Shaping a minibinder for a Thermococcus PIN domain protein

A lysine, with a long greasy stem and a charged tip, stands beside an isoleucine and a leucine on one helix of the target, a predicted nucleic acid-binding PIN domain protein from Thermococcus. Every structure and binding effect described here is a computed judgment, with nothing measured.

Target: MAENREAAEGDGVRVVIETSAWISFLLSKNPEKNAVAFILNLMLNRAVVNYISKEALEEVEQKFAHPKIMGLRSGFAPRNPLQDPAILLKLIKEISVFVEPKTRLSLCQDESDNKWLELALESGADAIITYDRDLLDMRNDEKILQIGDFQVYILRGLEFIELYRKGIFRGY

Starting binder: MSKEMRDNLALIKYLKSKKKELEKEIKETIKEIENSPGGEKLKELEEKLDFLIKIKERVPEVIARLEEKVKKLQ

The predicted pose of the binder on its target:
């Protein structure tokens, strides 16, 4: 069914990387083997396209500056220059595609999490990448959340990489 | 120097270093391909090479956009 694929900038696997996944990279003691670090390389390759909204970016910015996160990073020298919140935020802004959701959802127990589902719906994301228990608890046995006619995987970083390598998202 | 300018310059510095690391990894992968006995290993190395080259080609585009932003902040 994907017969006329072009090598265009927006043809990669569509993802929404949720705040907790970005934080997993910032706090990683071994960033070179961190799942999100691999996904960042996929984004630079254009094999993966990350989508983000203004509201979602604002949450990421607020969580990166949160005293708890800043405290966990203190006393430990980052092994990767991208483990600086300002640099990482700048990269996210530069290589992500911005969209603004038009449909509001009320599916999550934590209402602040609805923005991630709204973003996934608007962008047509193949996967949401997250470690948030509330989001992960919404998926079925195949790791999919159904929203009307729309389906999206909800995956931890390593789960995404596993499915990506198996060709689940590409005509591999 | 504003915070925005410092952040742009820091990202530019990172991306230039990344490009140099990619160039090295590309050269190493080419050597592995040249020494490969073929088969599945060769296919894996060729896919890795293509992956690395696409990143290396994208990075200058991002750097150029950031450099334009720095120019406008001056």
């Amino acid at each position: 069914m994907a017969e006329n694929r072009e090598a265009a900038e927006g043809d990669g696997v569509r993802v929404v990387i949720e705040t907790s996944a970005w934080i997993s990279f910032l706090l990683s003691k071994n960033p070179e083997k961190n799942a999100v670090a691999f996904i960042l390389n996929l984004m630079l390759n254009r094999a993966v396209v990350n989508y983000i909204s203004k509201e979602a970016l604002e949450e990421v910015e607020q969580k990166f500056a949160h005293p708890k996160i800043m405290g966990l990073r203190s006393g430990f020298a980052p092994r990767n220059p991208l483990q600086d919140p300002a640099i990482l935020l700048k990269l996210i802004k530069e290589i992500s595609v911005f969209v603004e959701p038009k449909t509001r959802l009320s599916l999550c127990q934590d209402e602040s999490d609805n923005k991630w589902l709204e973003l996934a719906l608007e962008s047509g994301a193949d996967a949401i990448i997250t470690y948030d228990r509330d989001l992960l608890d919404m998926r079925n046995d195949e790791k999919i959340l159904q929203i009307g006619d729309f389906q999206v995987y909800i995956l931890r970083g390593l789960e995404f990489i596993e499915l990506y390598r198996k060709g689940i998202f590409r005509g591999y | 120097m504003s915070k925005e300018m410092r952040d742009n310059l820091a990202l530019i510095k990172y991306l230039k270093s990344k490009k140099k690391e990619l160039e090295k990894e590309i050269k190493e992968t080419i050597k592995e391909i040249e020494n490969s006995p073929g088969g599945e290993k060769l296919k894996e190395l060729e896919e890795k090479l293509d992956f690395l080259i696409k990143i290396k080609e994208r990075v200058p585009e991002v750097i150029a956009r950031l450099e334009e932003k720095v120019k406008k902040l001056q």

The binder has 74 residues and is the first lead. Its first helix meets the target's Asn41, Leu44, Pro81, Leu82, Ile87, Lys90 and Leu91. Its second reaches the target's Asn41 to Arg46, Glu94 and Ile95. All replacements are in the binder, and each variant is built on the current lead.

Do D7F and F51H help or harm binding? They harm it greatly, by prediction. The binder's Phe7 gains packing on the target's Ala86 and Lys90. Its His51 hydrogen bonds to target Asn45 but, of the three residues phenylalanine covered, packs only against Leu42. That lost coverage may outweigh the gain.

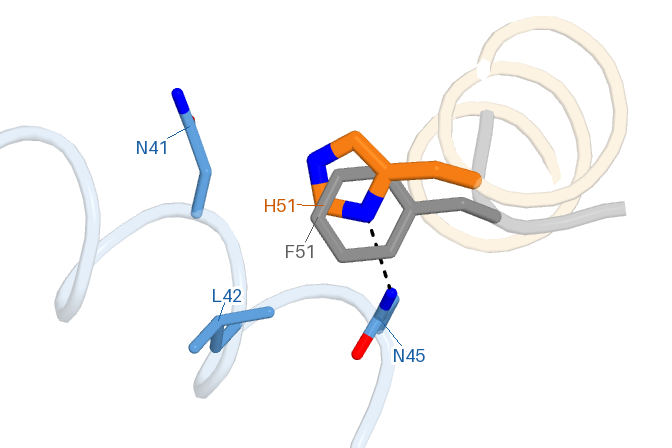
F51H near target Asn41, Leu42 and Asn45, with the old side chain gray, the new one orange and target residues blue. These views use one predicted model apiece and draw its polar contacts as dashes; the text goes by what most predictions agree on, which may be fewer bonds.

Would E4P, K54Y and R65N give the target a stronger partner? No, a far weaker one is predicted. No reliable pose emerges. The binder's Lys54 lay against target Asn45, and its Arg65 held target Glu94 by a salt bridge and a backbone hydrogen bond. Short, neutral asparagine cannot form that bridge, though any of the replacements could be responsible.

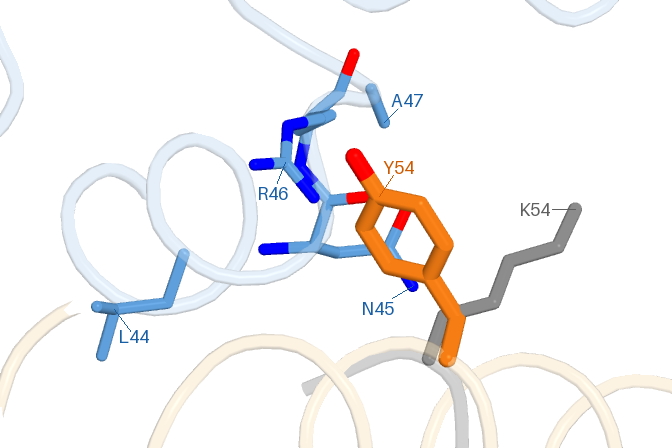
K54Y, overlaid on the earlier pose, near target Leu44, Asn45, Arg46 and Ala47.

Suppose L11F and E47R were present: would the binder be poorer? Yes, much poorer in the model. At binder position 11, phenylalanine keeps the target's Lys90 and Leu91 but trades Ile87 for Glu94, and binder Asn8 stops packing on Lys90. Position 47 makes no lasting contact either way, so the ring's fit is the likelier problem.

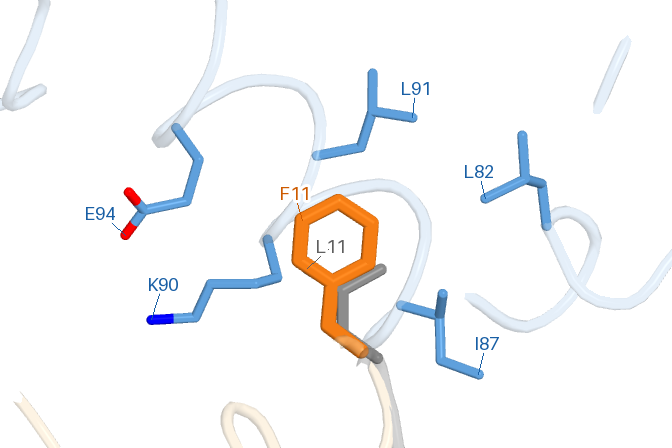
L11F among target Leu82, Ile87, Lys90, Leu91 and Glu94.

Are E4D and R58K a help or a harm? A large computed harm. The binder's Asp4 gains a salt bridge to target Lys90, but Lys58 lacks arginine's hydrogen bond to the target's Met43 backbone and its packing on Ile95. Binder Phe51 and Ile55 also lose contacts. Arginine's broad tip seems to matter beyond its charge.

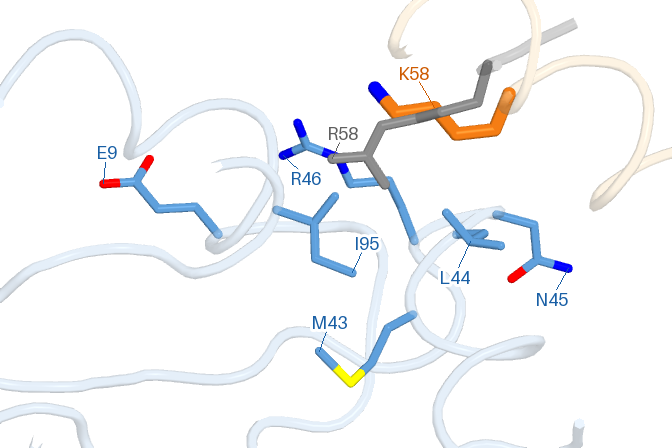
R58K with target Glu9, Met43, Leu44, Asn45, Arg46 and Ile95.

Does the target get a stronger partner from F51Q and V62I? No, a weaker one is expected. Binder position 62 still meets target Ile95, but Gln51 only grazes target Asn45. A flexible polar chain probably replaces the ring's flat surface poorly.

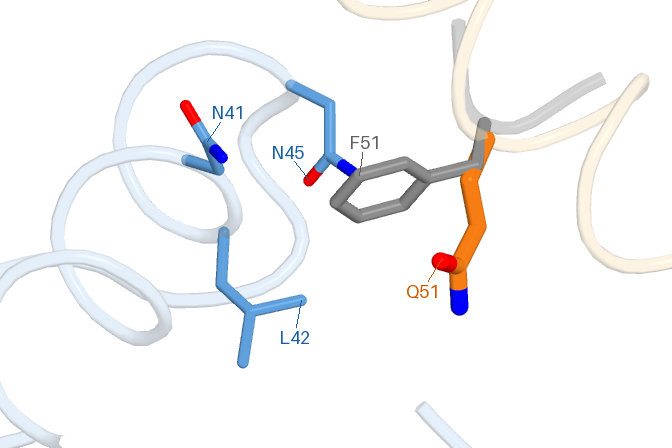
F51Q beside target Asn41, Leu42 and Asn45.

With N8Y, P60I and V62L, would binding be poorer? No, it is predicted to be better, and this variant becomes the current lead. The binder's Tyr8 rests on target Lys90 without asparagine's hydrogen bond, Leu62 keeps the contact with target Ile95, and Ile60 has no steady partner. Removing a proline may settle the second helix, but the credit cannot be divided.

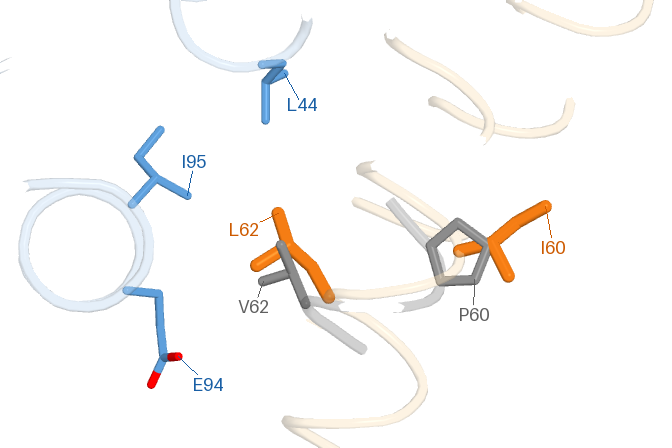
V62L and P60I with target Leu44, Glu94 and Ile95.

Will D7P, D50A and E61Q help or harm? The model says they harm considerably. The binder's Pro7 adds packing on target Ala86 and Ile87, although proline can distort a helix. Ala50 gives up a faint touch on target Asn45, Gln61 loses the salt bridge to target Arg46, and binder Phe51 sheds most of its contacts.

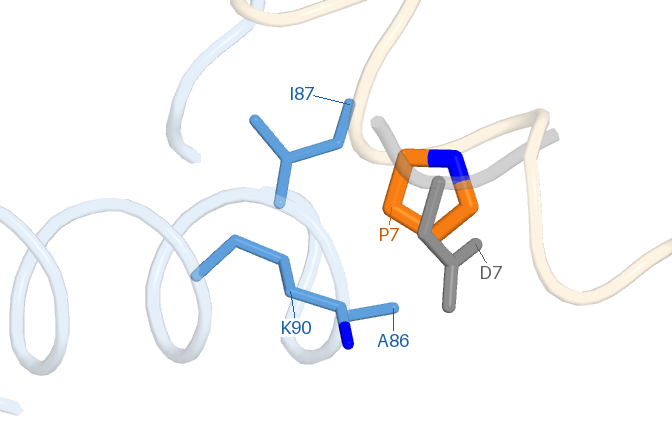
D7P next to target Ala86, Ile87 and Lys90.

Could E4K and D50R make a stronger partner? No, a weaker one, as computed. The binder's Lys4 brushes target Lys90 as glutamate did, while Arg50 loses a marginal contact with target Asn45. Contacts explain little here; added positive charge may suit a site bearing Lys90 and Arg46 badly.

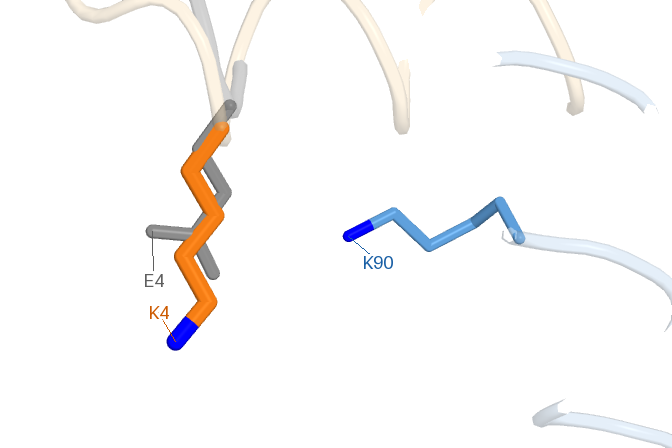
E4K and target Lys90.

Would a binder carrying K18I and L66N be poorer? Yes, far poorer by prediction. Its placement becomes uncertain. Binder Lys18 had hydrogen bonded to target Asn41 and lain against Leu44, while binder Leu66 touched target Glu94. Isoleucine cannot offer that bond, and asparagine is less greasy than leucine.

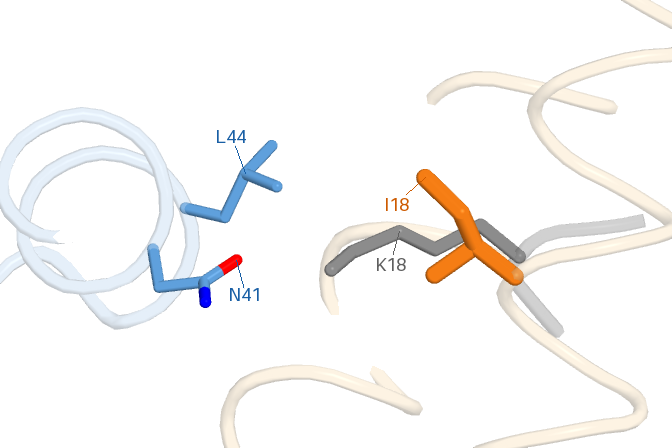
K18I near target Asn41 and Leu44.

Is the effect of F51L, K54R and I55V helpful or harmful? Very harmful in the model. The binder's Leu51 merely skims target Asn45, Arg54 finds no steady contact, and Val55 loses target Asn41 and Leu44. Binder Arg58 also lets go of target Met43 and Leu44. Smaller side chains at 51 and 55 apparently leave this patch underfilled.

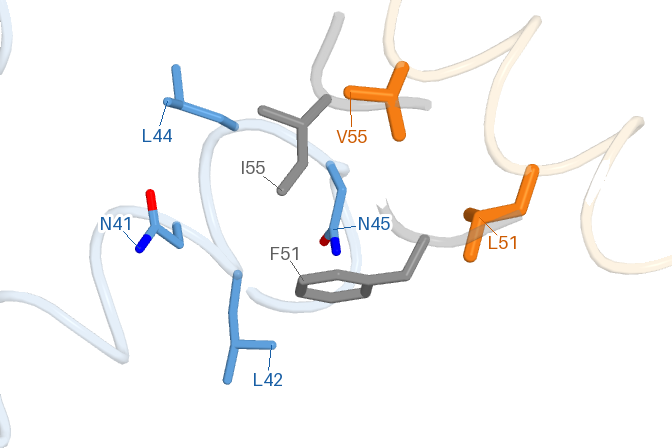
I55V and F51L with target Asn41, Leu42, Leu44 and Asn45.

Do L11F and Y14W offer the target a stronger partner? No, a much weaker one is expected. The pose shifts, leaving binder Phe11 with only target Leu91, and binder Trp14 with target Leu82 but not Pro81. The larger side chains may crowd the first helix out of position.

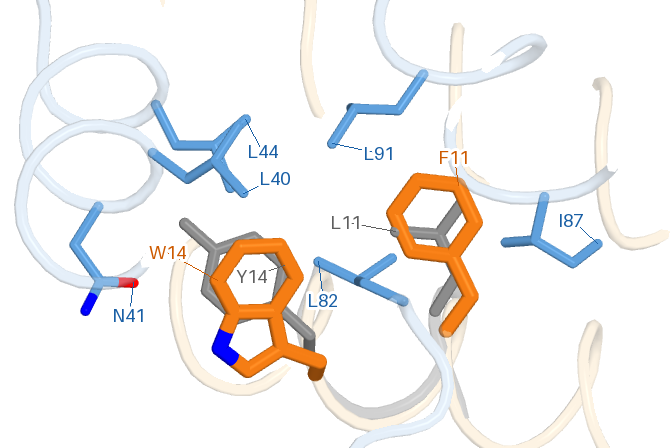
L11F and Y14W, the old binder overlaid on the new pose, with target Leu40, Asn41, Leu44, Leu82, Ile87 and Leu91.

If Y8E, I55L and E61R were made, would binding suffer? Yes, predicted binding is poorer. The binder's Glu8 forms a salt bridge with target Lys90 but sits near the like charge of target Glu94. Leu55 keeps isoleucine's partners. Arg61 forfeits the bridge to target Arg46, and binder Phe51 and Arg58 lose their hydrogen bonds.

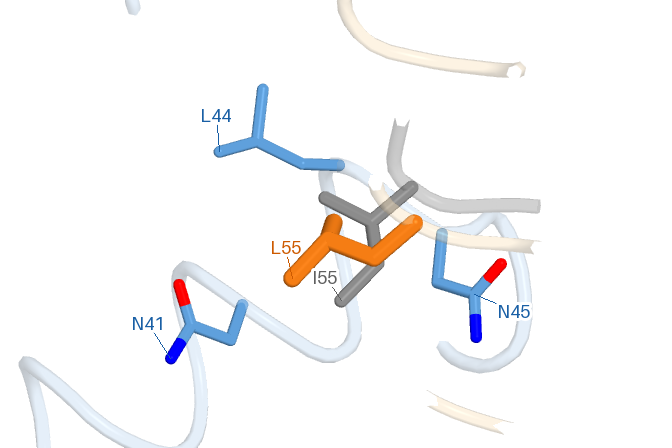
I55L against target Asn41, Leu44 and Asn45.

Do I55V, L62W and R65K help or hurt? They hurt badly, as modelled. No dependable pose is found. These binder positions had met the target's Asn41, Leu44, Asn45, Ile95 and Glu94. Valine covers less, tryptophan needs more room and lysine offers fewer hydrogen bonds, but the cause is unresolved.

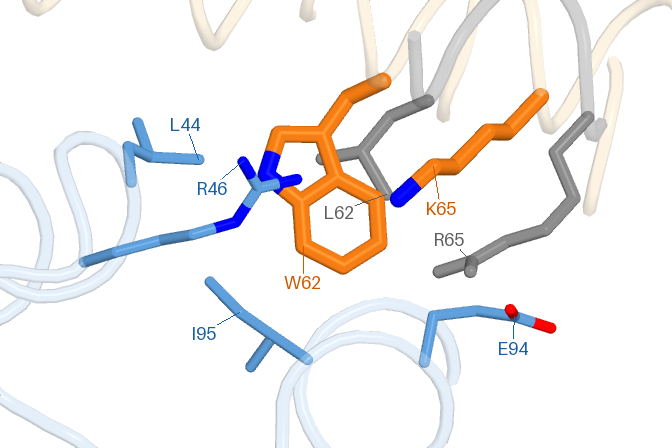
L62W and R65K with target Leu44, Arg46, Glu94 and Ile95.

Would the target find a stronger partner with A10G and E21S? Yes, a stronger one is predicted, and it becomes the current lead. The binder's Gly10 only brushes target Ile87, where alanine packed, and position 21 has no steady contact before or after. The contacts do not explain the gain.

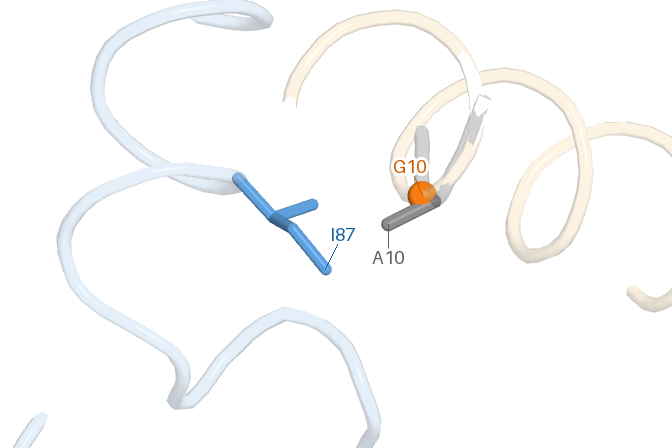
A10G beside target Ile87.

Suppose the binder had L11F, F51T and E61Y: would it be poorer? Yes, the computed loss is large. There is no trustworthy pose. The variant alters the binder's leucine at target Ile87, Lys90 and Leu91, its ring at target Leu42, and its acid opposite target Arg46. All three positions have featured in earlier losses.

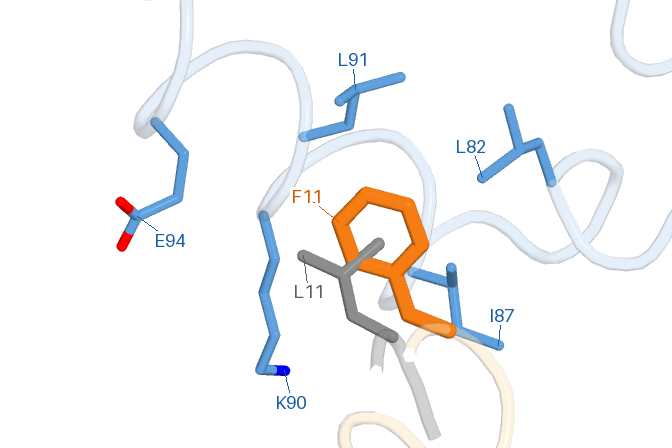
L11F with target Leu82, Ile87, Lys90, Leu91 and Glu94.

Are D7M, L11V and Y14Q helpful or harmful? Severely harmful, by prediction. The binder moves to another surface, with Met7 on target Leu105 and Ile147, Val11 on target Leu107, and Gln14 on target Leu145 and Gln146. Less hydrophobic bulk at 11 and 14 may loosen its hold on the original site.

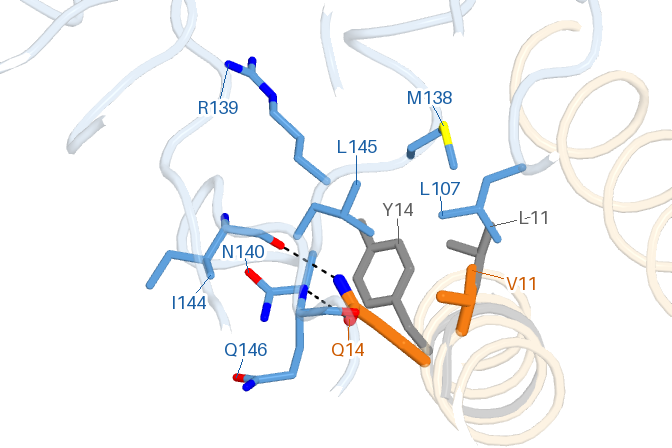
Y14Q and L11V, the old binder overlaid on the new pose, with target Leu107, Met138, Arg139, Asn140, Ile144, Leu145 and Gln146.

Do Y14F and K18Y yield a stronger partner? No, a far weaker one in the model. Binder Phe14 still covers target Pro81 and Leu82, and binder Tyr18 keeps the hydrogen bond to target Asn41 and the packing on Leu44. Yet binder Arg58 loses target Met43 and Ile95, suggesting that the second helix is disturbed.

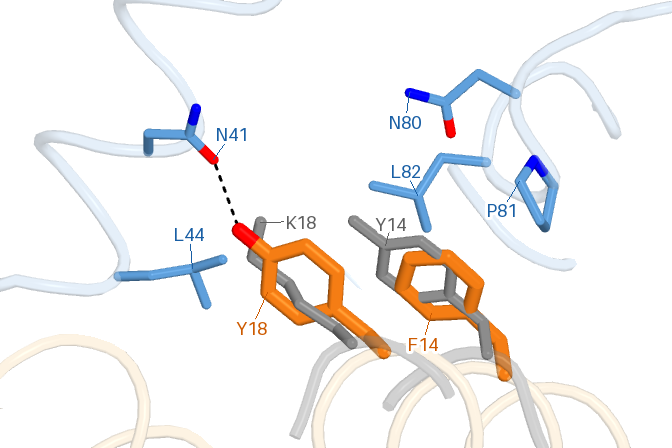
Y14F and K18Y with target Asn41, Leu44, Asn80, Pro81 and Leu82.

The best design overall carries N8Y, A10G, E21S, P60I and V62L. It is predicted to bind far better than the starting binder, with a confidently modelled interface.

Final binder: MSKEMRDYLGLIKYLKSKKKSLEKEIKETIKEIENSPGGEKLKELEEKLDFLIKIKERVIELIARLEEKVKKLQ

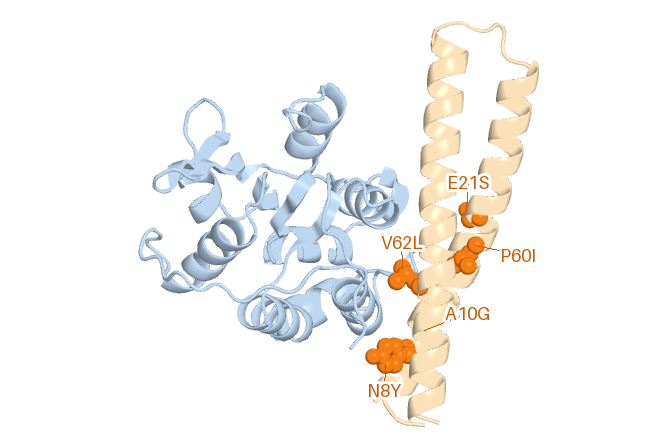
The whole final complex, target pale blue and binder pale orange, with side chains that differ from the start as orange spheres.

Because replacements always come in groups, preferences at single positions are inferences. On the binder's first helix, the predictions favor leucine at 11 against the target's Ile87, Lys90 and Leu91, tyrosine at 14 over Pro81 and Leu82, and lysine at 18 reaching Asn41 and Leu44. Tyrosine at 8, on target Lys90, and glycine at 10 accompany the gains.

On the second helix, they favor phenylalanine at 51 and isoleucine at 55 across the target's Asn41 to Asn45, arginine at 58 for the Met43 backbone and Ile95, and leucine at 62, also on Ile95. Glutamate at 61 pairs with target Arg46, while the binder's Arg65, Leu66 and Lys69 gather around target Glu94.

The predictions argue against a ring at binder position 11, smaller or polar side chains at 51, valine at 55, and giving up Arg58, Glu61 or Arg65. A new salt bridge to the target's Lys90 does not rescue a variant that loosens these core contacts.